# Side-chain swaps in an antibody Fv against a YlxR domain protein

The binder covers a stretch of loops and short strand on a YlxR domain-containing protein from Fundidesulfovibrio, a surface with polar side chains at one end and aliphatic ones at the other. All structures and binding effects here are computed, and none is measured.

Target: MNPRNEPYAGPVRTCMVCRRRFPKHELTRHIWNGDLTPDVAQILPGRGYYRCAGEACTAKFPKRAAAARKGKGEGKRDEA

Starting Fv: VH: EVQLQESGPSLVKPSQTLSLTCSVTGDSITKDAWSWIRKFPGNKLEYMGYILPGGSTHYHPSLKSRISITRDTSKNQYYLQLNSVTTEDTATYYCASLAKYVWGAGTTVTVSS VL: DIVLTQSPATLSVTPGDSVSLSCRASQSVNSFLHWYQQKSHESPRLLIKYASTLESGIPSRFSGSGSGTDFTLSINSVETEDFGMYFCQQLKSSSFTFGGGTKLEIK

This is the structural model for those sequences.
Amino acid sequence: MNPRNEPYAGPVRTCMVCRRRFPKHELTRHIWNGDLTPDVAQILPGRGYYRCAGEACTAKFPKRAAAARKGKGEGKRDEA
Amino acid sequence: EVQLQESGPSLVKPSQTLSLTCSVTGDSITKDAWSWIRKFPGNKLEYMGYILPGGSTHYHPSLKSRISITRDTSKNQYYLQLNSVTTEDTATYYCASLAKYVWGAGTTVTVSS
Amino acid sequence: DIVLTQSPATLSVTPGDSVSLSCRASQSVNSFLHWYQQKSHESPRLLIKYASTLESGIPSRFSGSGSGTDFTLSINSVETEDFGMYFCQQLKSSSFTFGGGTKLEIK
């Protein structure tokens, strides 16, 4: 849900840590390719792992993404 | 058809700010990320940075203290500002769609006293 | 920054020759590497995405291969319109970088 009073009709994704939904462009996408690679431009192919900008979420994200990589992802698959 | 066109001065004096505009037609600038790239004399390319659909930016580390990329969604335009230019900033400047790989024709900027 | 080293700097060939252009990365970029062509007085044109995927509208004589740190652009039977600059670009880092380019010129 967009927290502003304006409607948002674009793509939405879930932060893996706090489980809140955000417009996709408010999240930092990552992909797994041997390591957890930031995909700031949101263009790399593969399963997307998303976090919000919150400090706690940023700190916890690597562990959550590593756990989810084992085939139990929390976010929607997102091809670039 | 997405089309991009650069505009701005062709000559800028050292220590001034270089300001360029990219006018985008055929798509909304809120639906893609938009880049500035430059080509130096000698055919070396530098990816300067980009602005994301949400309005946040990413800049090349060597330019971070001097560069600003902004946009005006109502005009469907985005902008490059490069502060404190030197002759080393002489280049052809391109705007481009990051996701669609459509480039403008480029605009040559000379920094000279 | 991820440094991309292209070789050779200049490659002189006769139309009809088959050629290979090298791009080496200072660290693994997986398959996150693009190839561009830039002819005189033109903007760069995307040829190959993600190391090996031919962009729509690009002639099939172009192909790309490699992963990790060692990448090759191949042109099978060079045509006169192929002369110009070729650049690789990595997308592994969010701070994208280009290689120094290879000039393909007529012998």

Numbering runs sequentially along each chain, without an antibody scheme. At the start, the light chain meets target Asn33 and Asp35, and both chains close around target Ala41 to Pro45. Each mutant is built on, and compared with, the incumbent, the best design so far.

## Heavy-chain Y101E

With Y101E, the predicted hold on the target is about unchanged. Neither tyrosine nor glutamate at this CDR-H3 position makes steady target contact, which may be why the charge is tolerated. The swap is not kept.

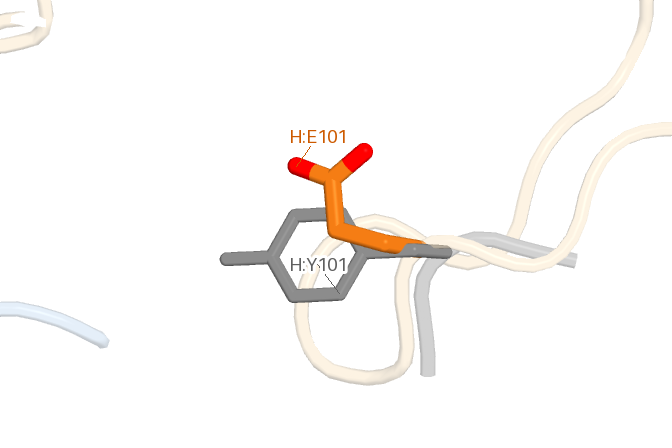
Heavy-chain Y101E, with no target residue near enough to draw; close-ups show old side chains gray, new ones orange and target residues blue. In every panel, a dashed line is a polar contact in that particular model; only those that persist from model to model count as bonds in the text.

## Heavy-chain G54N with light-chain S31N/F32Y

G54N/S31N/F32Y leaves the Fv a far weaker predicted binder, with no reliable docking. In the incumbent, Gly54 grazes target His25, Ser31 has no steady partner, and Phe32 lies against target Ile31, Asn33, Leu44 and Pro45. Every swap adds bulk, so crowding is plausible, but none can be singled out. The starting design stays.

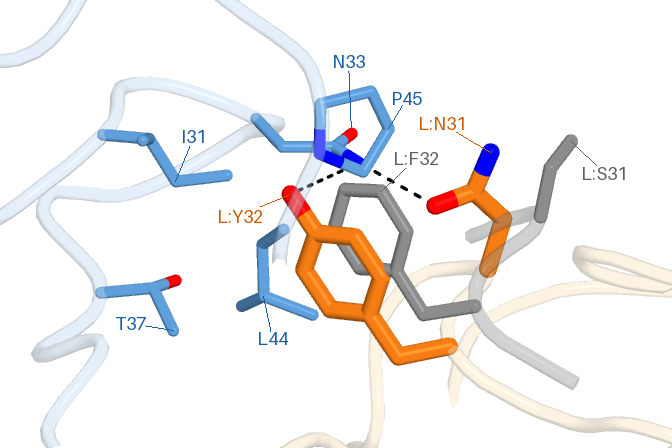
Light-chain S31N/F32Y with target Ile31, Asn33, Thr37, Leu44 and Pro45.

## Heavy-chain A33P/H58L with light-chain Y50F

Annotation for A33P/H58L/Y50F: predicted affinity-enhancing. In CDR-L2, Phe50 gives up tyrosine's hydrogen bond to the target Ile43 backbone and rests on Leu44 as well as Pro45. Pro33 in CDR-H1 now brushes target Ala41 and Ile43, Leu58 skims Val40 as histidine did, and heavy-chain Leu52 gains contact with Ala41. Better nonpolar coverage may explain the gain, which belongs to the set. This mutant becomes the incumbent.

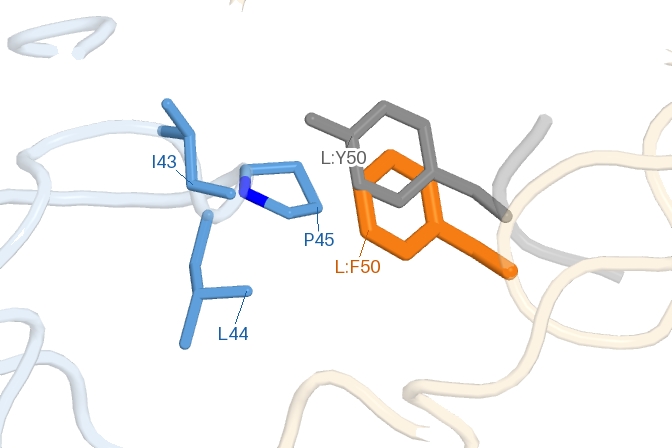
Light-chain Y50F with target Ile43, Leu44 and Pro45.

## Heavy-chain D32G

Put simply, D32G is expected to make the Fv stick much as before. This CDR-H1 position has no steady partner on the target with or without its carboxylate. Asp32 stays.

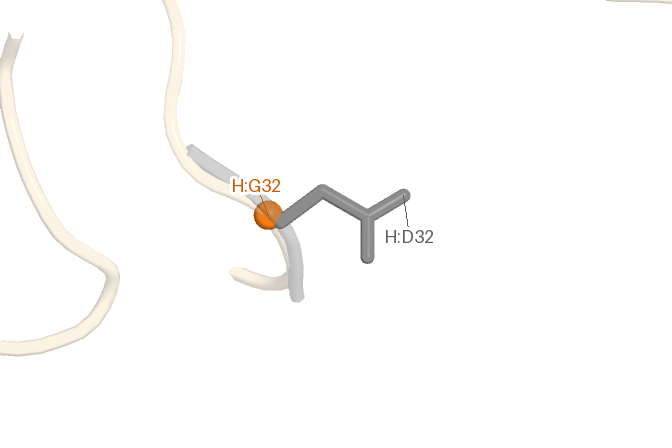
Heavy-chain D32G, with no target residue near enough to draw.

## Light-chain F50L

It would seem that F50L leaves predicted affinity lower. Leucine keeps target Pro45 but loses Leu44, and new contacts elsewhere, including light-chain Leu91 on Leu44, do not compensate. A flat aromatic face probably covers this patch better than a branched chain. Phe50 stays.

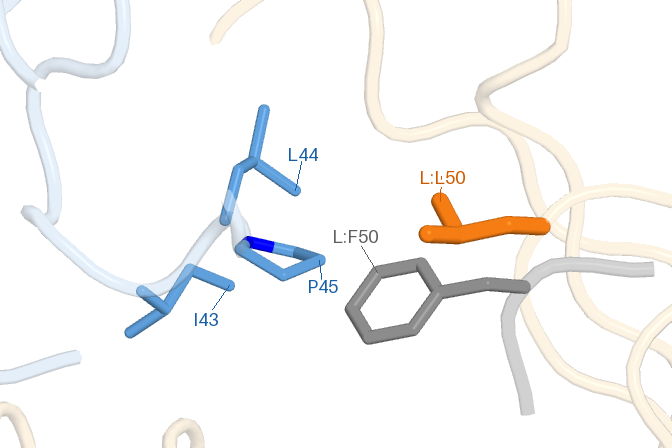
Light-chain F50L with target Ile43, Leu44 and Pro45.

## Heavy-chain Y50F

With heavy-chain Y50F, the modelled grip is essentially the same. The CDR-H2 ring keeps target Ala41 and adds Val40, while light-chain Phe96 gains Ala41 and Ile43. The hydroxyl appears dispensable, but the extra packing brings no clear benefit. Tyr50 stays.

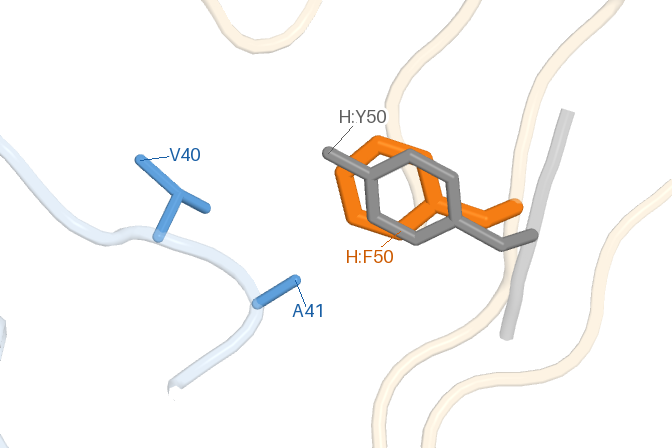
Heavy-chain Y50F with target Val40 and Ala41.

## Heavy-chain P33L/L98F with light-chain K92Q

P33L/L98F/K92Q leaves a much weaker binder in the prediction, without a trustworthy placement on the target. Pro33 and Leu98 both border target Ile43, where larger side chains may not fit. Glutamine also cannot reproduce the salt bridge from Lys92 in CDR-L3 to target Asp35. Either problem could contribute, and the mutant is dropped.

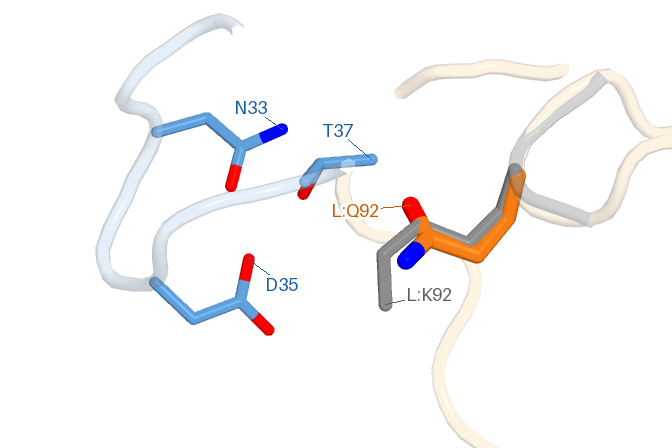
Light-chain K92Q, overlaid on the incumbent's pose, with target Asn33, Asp35 and Thr37.

## Heavy-chain G54R/L98Y with light-chain N30I

Annotation for G54R/L98Y/N30I: predicted to be strongly affinity-reducing. No dependable complex emerges, so explanations rest on the old contacts. Arginine adds bulk and charge near target His25, tyrosine replaces the leucine on Ile43, and isoleucine removes a polar amide beside Asn33. Their effects cannot be separated, and none is kept.

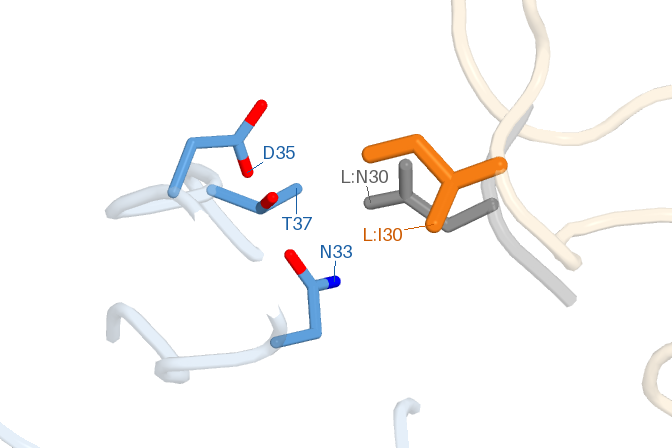
Light-chain N30I, overlaid on the incumbent's pose, with target Asn33, Asp35 and Thr37.

## Light-chain F32L

Put simply, F32L is predicted to make the Fv stick more tightly. Leucine gives up target Ile31 but retains Asn33 and Leu44. Its neighbor Ser31 now hydrogen-bonds to target Asn33, including through backbone, and heavy-chain Pro33 settles onto Ile43. The smaller side chain probably lets CDR-L1 seat more closely. This mutant becomes the incumbent.

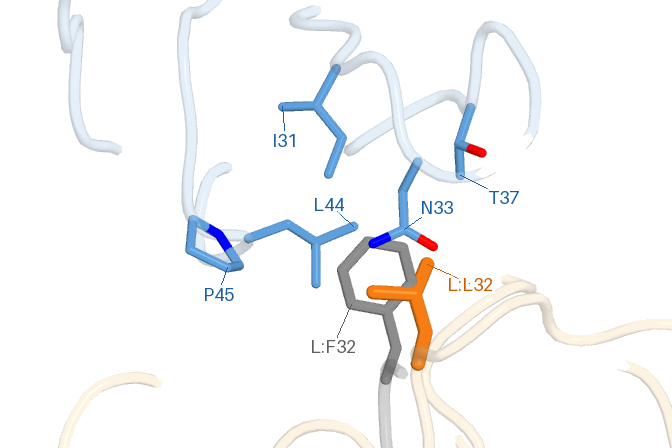
Light-chain F32L with target Ile31, Asn33, Thr37, Leu44 and Pro45.

## Heavy-chain P33G/L98Q with light-chain L32F

It would seem that P33G/L98Q/L32F leaves computed affinity far lower, with the binding mode unresolved. Glycine removes the proline ring from target Ile43, and glutamine brings a polar group to that same greasy side chain. Phe32 also undoes a favorable swap, so the blame cannot be apportioned. The incumbent stands.

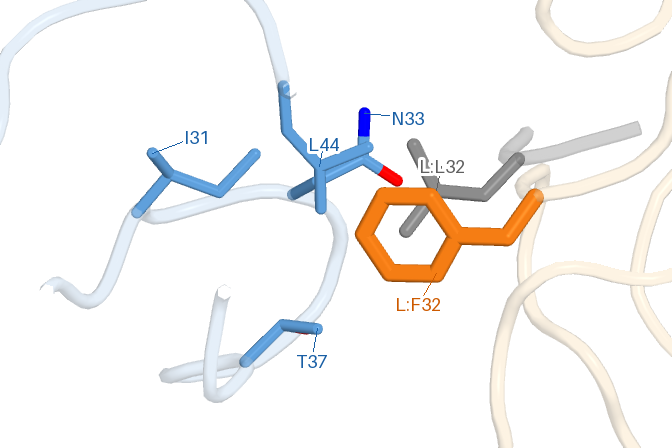
Light-chain L32F, overlaid on the incumbent's pose, with target Ile31, Asn33, Thr37 and Leu44.

## Heavy-chain L52G/A99K with light-chain S52T

With L52G/A99K/S52T, the predicted hold tightens. Ala99 in CDR-H3 only grazed target Ile43, whereas lysine lies along it, reaches the terminal Ala80 and hydrogen-bonds to its backbone, despite the like charge of target Lys24 nearby. Gly52 gives up leucine's contact with Ala41, and light-chain position 52 stays clear of the target. Lysine's reach is a plausible contributor, though it is not tested alone. All three swaps enter the incumbent.

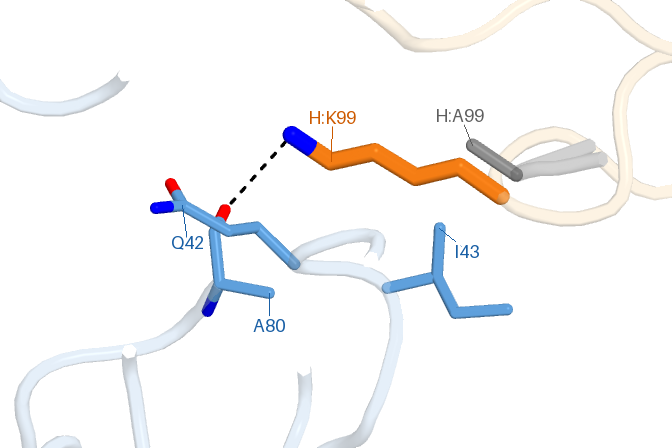
Heavy-chain A99K with target Gln42, Ile43 and Ala80.

## Light-chain S31N/L32F/F50Y

S31N/L32F/F50Y leaves the Fv a weaker predicted binder. Asn31 still hydrogen-bonds to target Asn33, but the backbone bond seen with serine is gone. Phe32 adds target Ile31 and Thr37, and Tyr50 rests on Pro45 as phenylalanine did. The result fits the idea that a compact CDR-L1 matters more than wider contact, without isolating a cause. The incumbent stands.

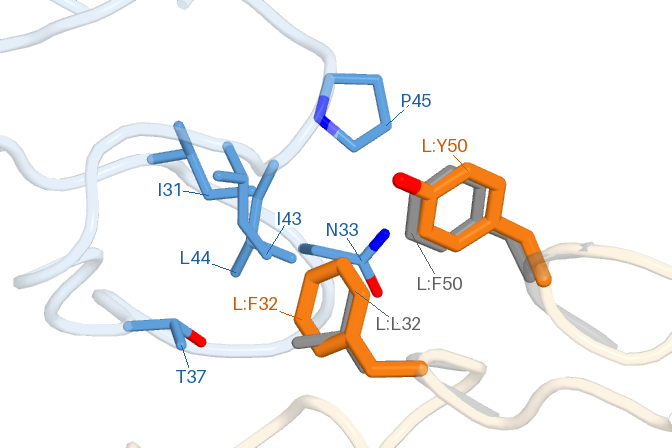
Light-chain L32F/F50Y with target Ile31, Asn33, Thr37, Ile43, Leu44 and Pro45.

## Light-chain F50W/K92H/F96Y

Annotation for F50W/K92H/F96Y: predicted roughly affinity-neutral. Trp50 spans target Leu44 and Pro45, His92 loses the Asp35 salt bridge, and Tyr96 keeps Ile43 but leaves Ala41. Gains may offset losses, or each swap may matter little. The salt bridge is apparently not essential in this setting. None of the swaps is kept.

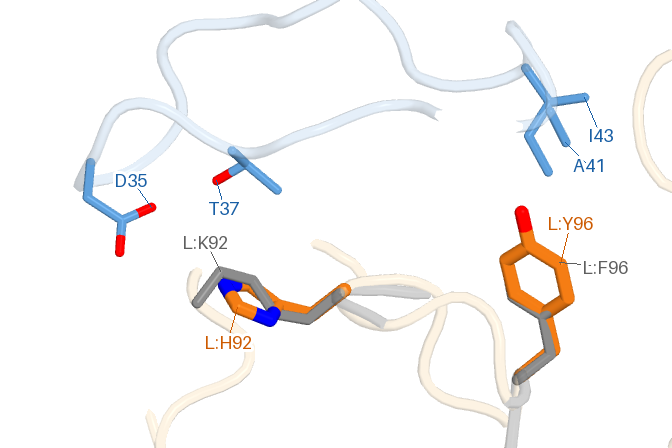
Light-chain K92H/F96Y with target Asp35, Thr37, Ala41 and Ile43.

## Heavy-chain L98R

Put simply, L98R is predicted to make the Fv stick far less tightly. Arginine still touches target Ile43, but heavy-chain Lys99 loses Ile43 and light-chain Phe96 loses Ala41. A new hydrogen bond from heavy-chain Tyr50 to the target Val40 backbone does not make up for it. A long, charged side chain probably disrupts this nonpolar center. Leu98 stays.

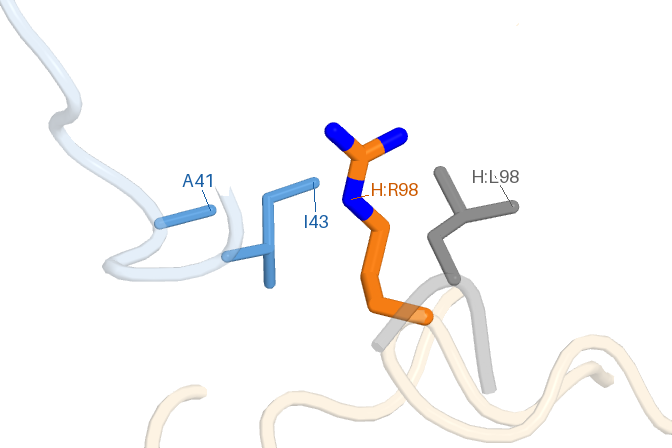
Heavy-chain L98R with target Ala41 and Ile43.

## Heavy-chain L98I

It would seem that L98I leaves modelled affinity about where it was. Isoleucine preserves both the size and the nonpolar contact with target Ile43. Heavy-chain Lys99 is no longer close to target Lys24, with no evident benefit. The incumbent stands.

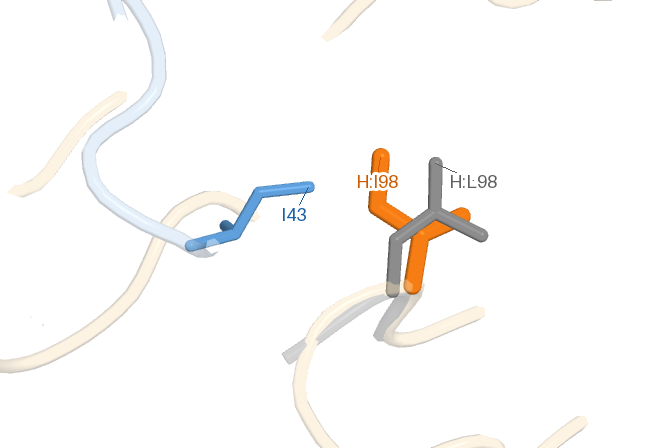
Heavy-chain L98I with target Ile43.

## Heavy-chain G54H/K99V with light-chain N30H

With G54H/K99V/N30H, the predicted hold loosens. His54 gains packing against target His25, but Val99 keeps only Ile43 and loses Ala80. His30 retains a hydrogen bond to target Asp35 while losing those Asn30 made to Thr37 and the Asn33 backbone. The missing polar contacts may together explain the decline, and the mutant is dropped.

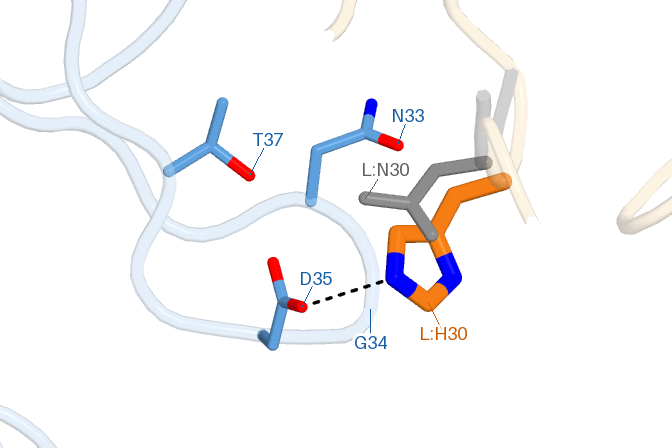
Light-chain N30H with target Asn33, Gly34, Asp35 and Thr37.

## What the target wants from a binder

The best design carries heavy-chain A33P/L52G/H58L/A99K and light-chain F32L/Y50F/S52T. It is predicted to bind far better than the start, with a confidently modelled interface.

Final Fv: VH: EVQLQESGPSLVKPSQTLSLTCSVTGDSITKDPWSWIRKFPGNKLEYMGYIGPGGSTLYHPSLKSRISITRDTSKNQYYLQLNSVTTEDTATYYCASLKKYVWGAGTTVTVSS VL: DIVLTQSPATLSVTPGDSVSLSCRASQSVNSLLHWYQQKSHESPRLLIKFATTLESGIPSRFSGSGSGTDFTLSINSVETEDFGMYFCQQLKSSSFTFGGGTKLEIK

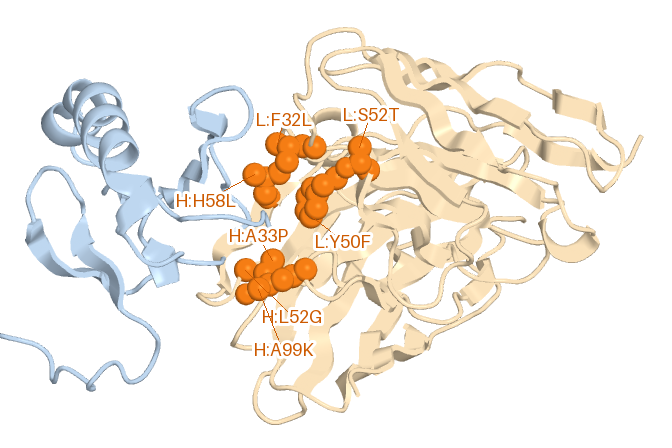
The final complex, target pale blue and binder pale orange, with side chains that differ from the start as orange spheres.

The predictions favor a snug nonpolar enclosure around target Ala41 and Ile43, formed by heavy-chain Pro33, Tyr50 or Phe50, and Leu98 or Ile98, with light-chain Phe96. Heavy-chain Lys99 extends it toward target Ala80, though its benefit is seen only in combination.

On the light chain, they favor an aromatic ring at position 50 over target Pro45, and leucine at 32 against Asn33 and Leu44. Small polar residues, Asn30 and Ser31, supply hydrogen bonds along target Asn33 to Thr37. Lys92 pairs with target Asp35 but may be replaceable.

The clearest swaps to avoid are arginine at heavy-chain 98, leucine at light-chain 50 and a return to phenylalanine at light-chain 32. Aromatic or polar residues at heavy-chain 98 and larger ones at heavy-chain 54 are also suspect, but appear only in combinations predicted to bind worse.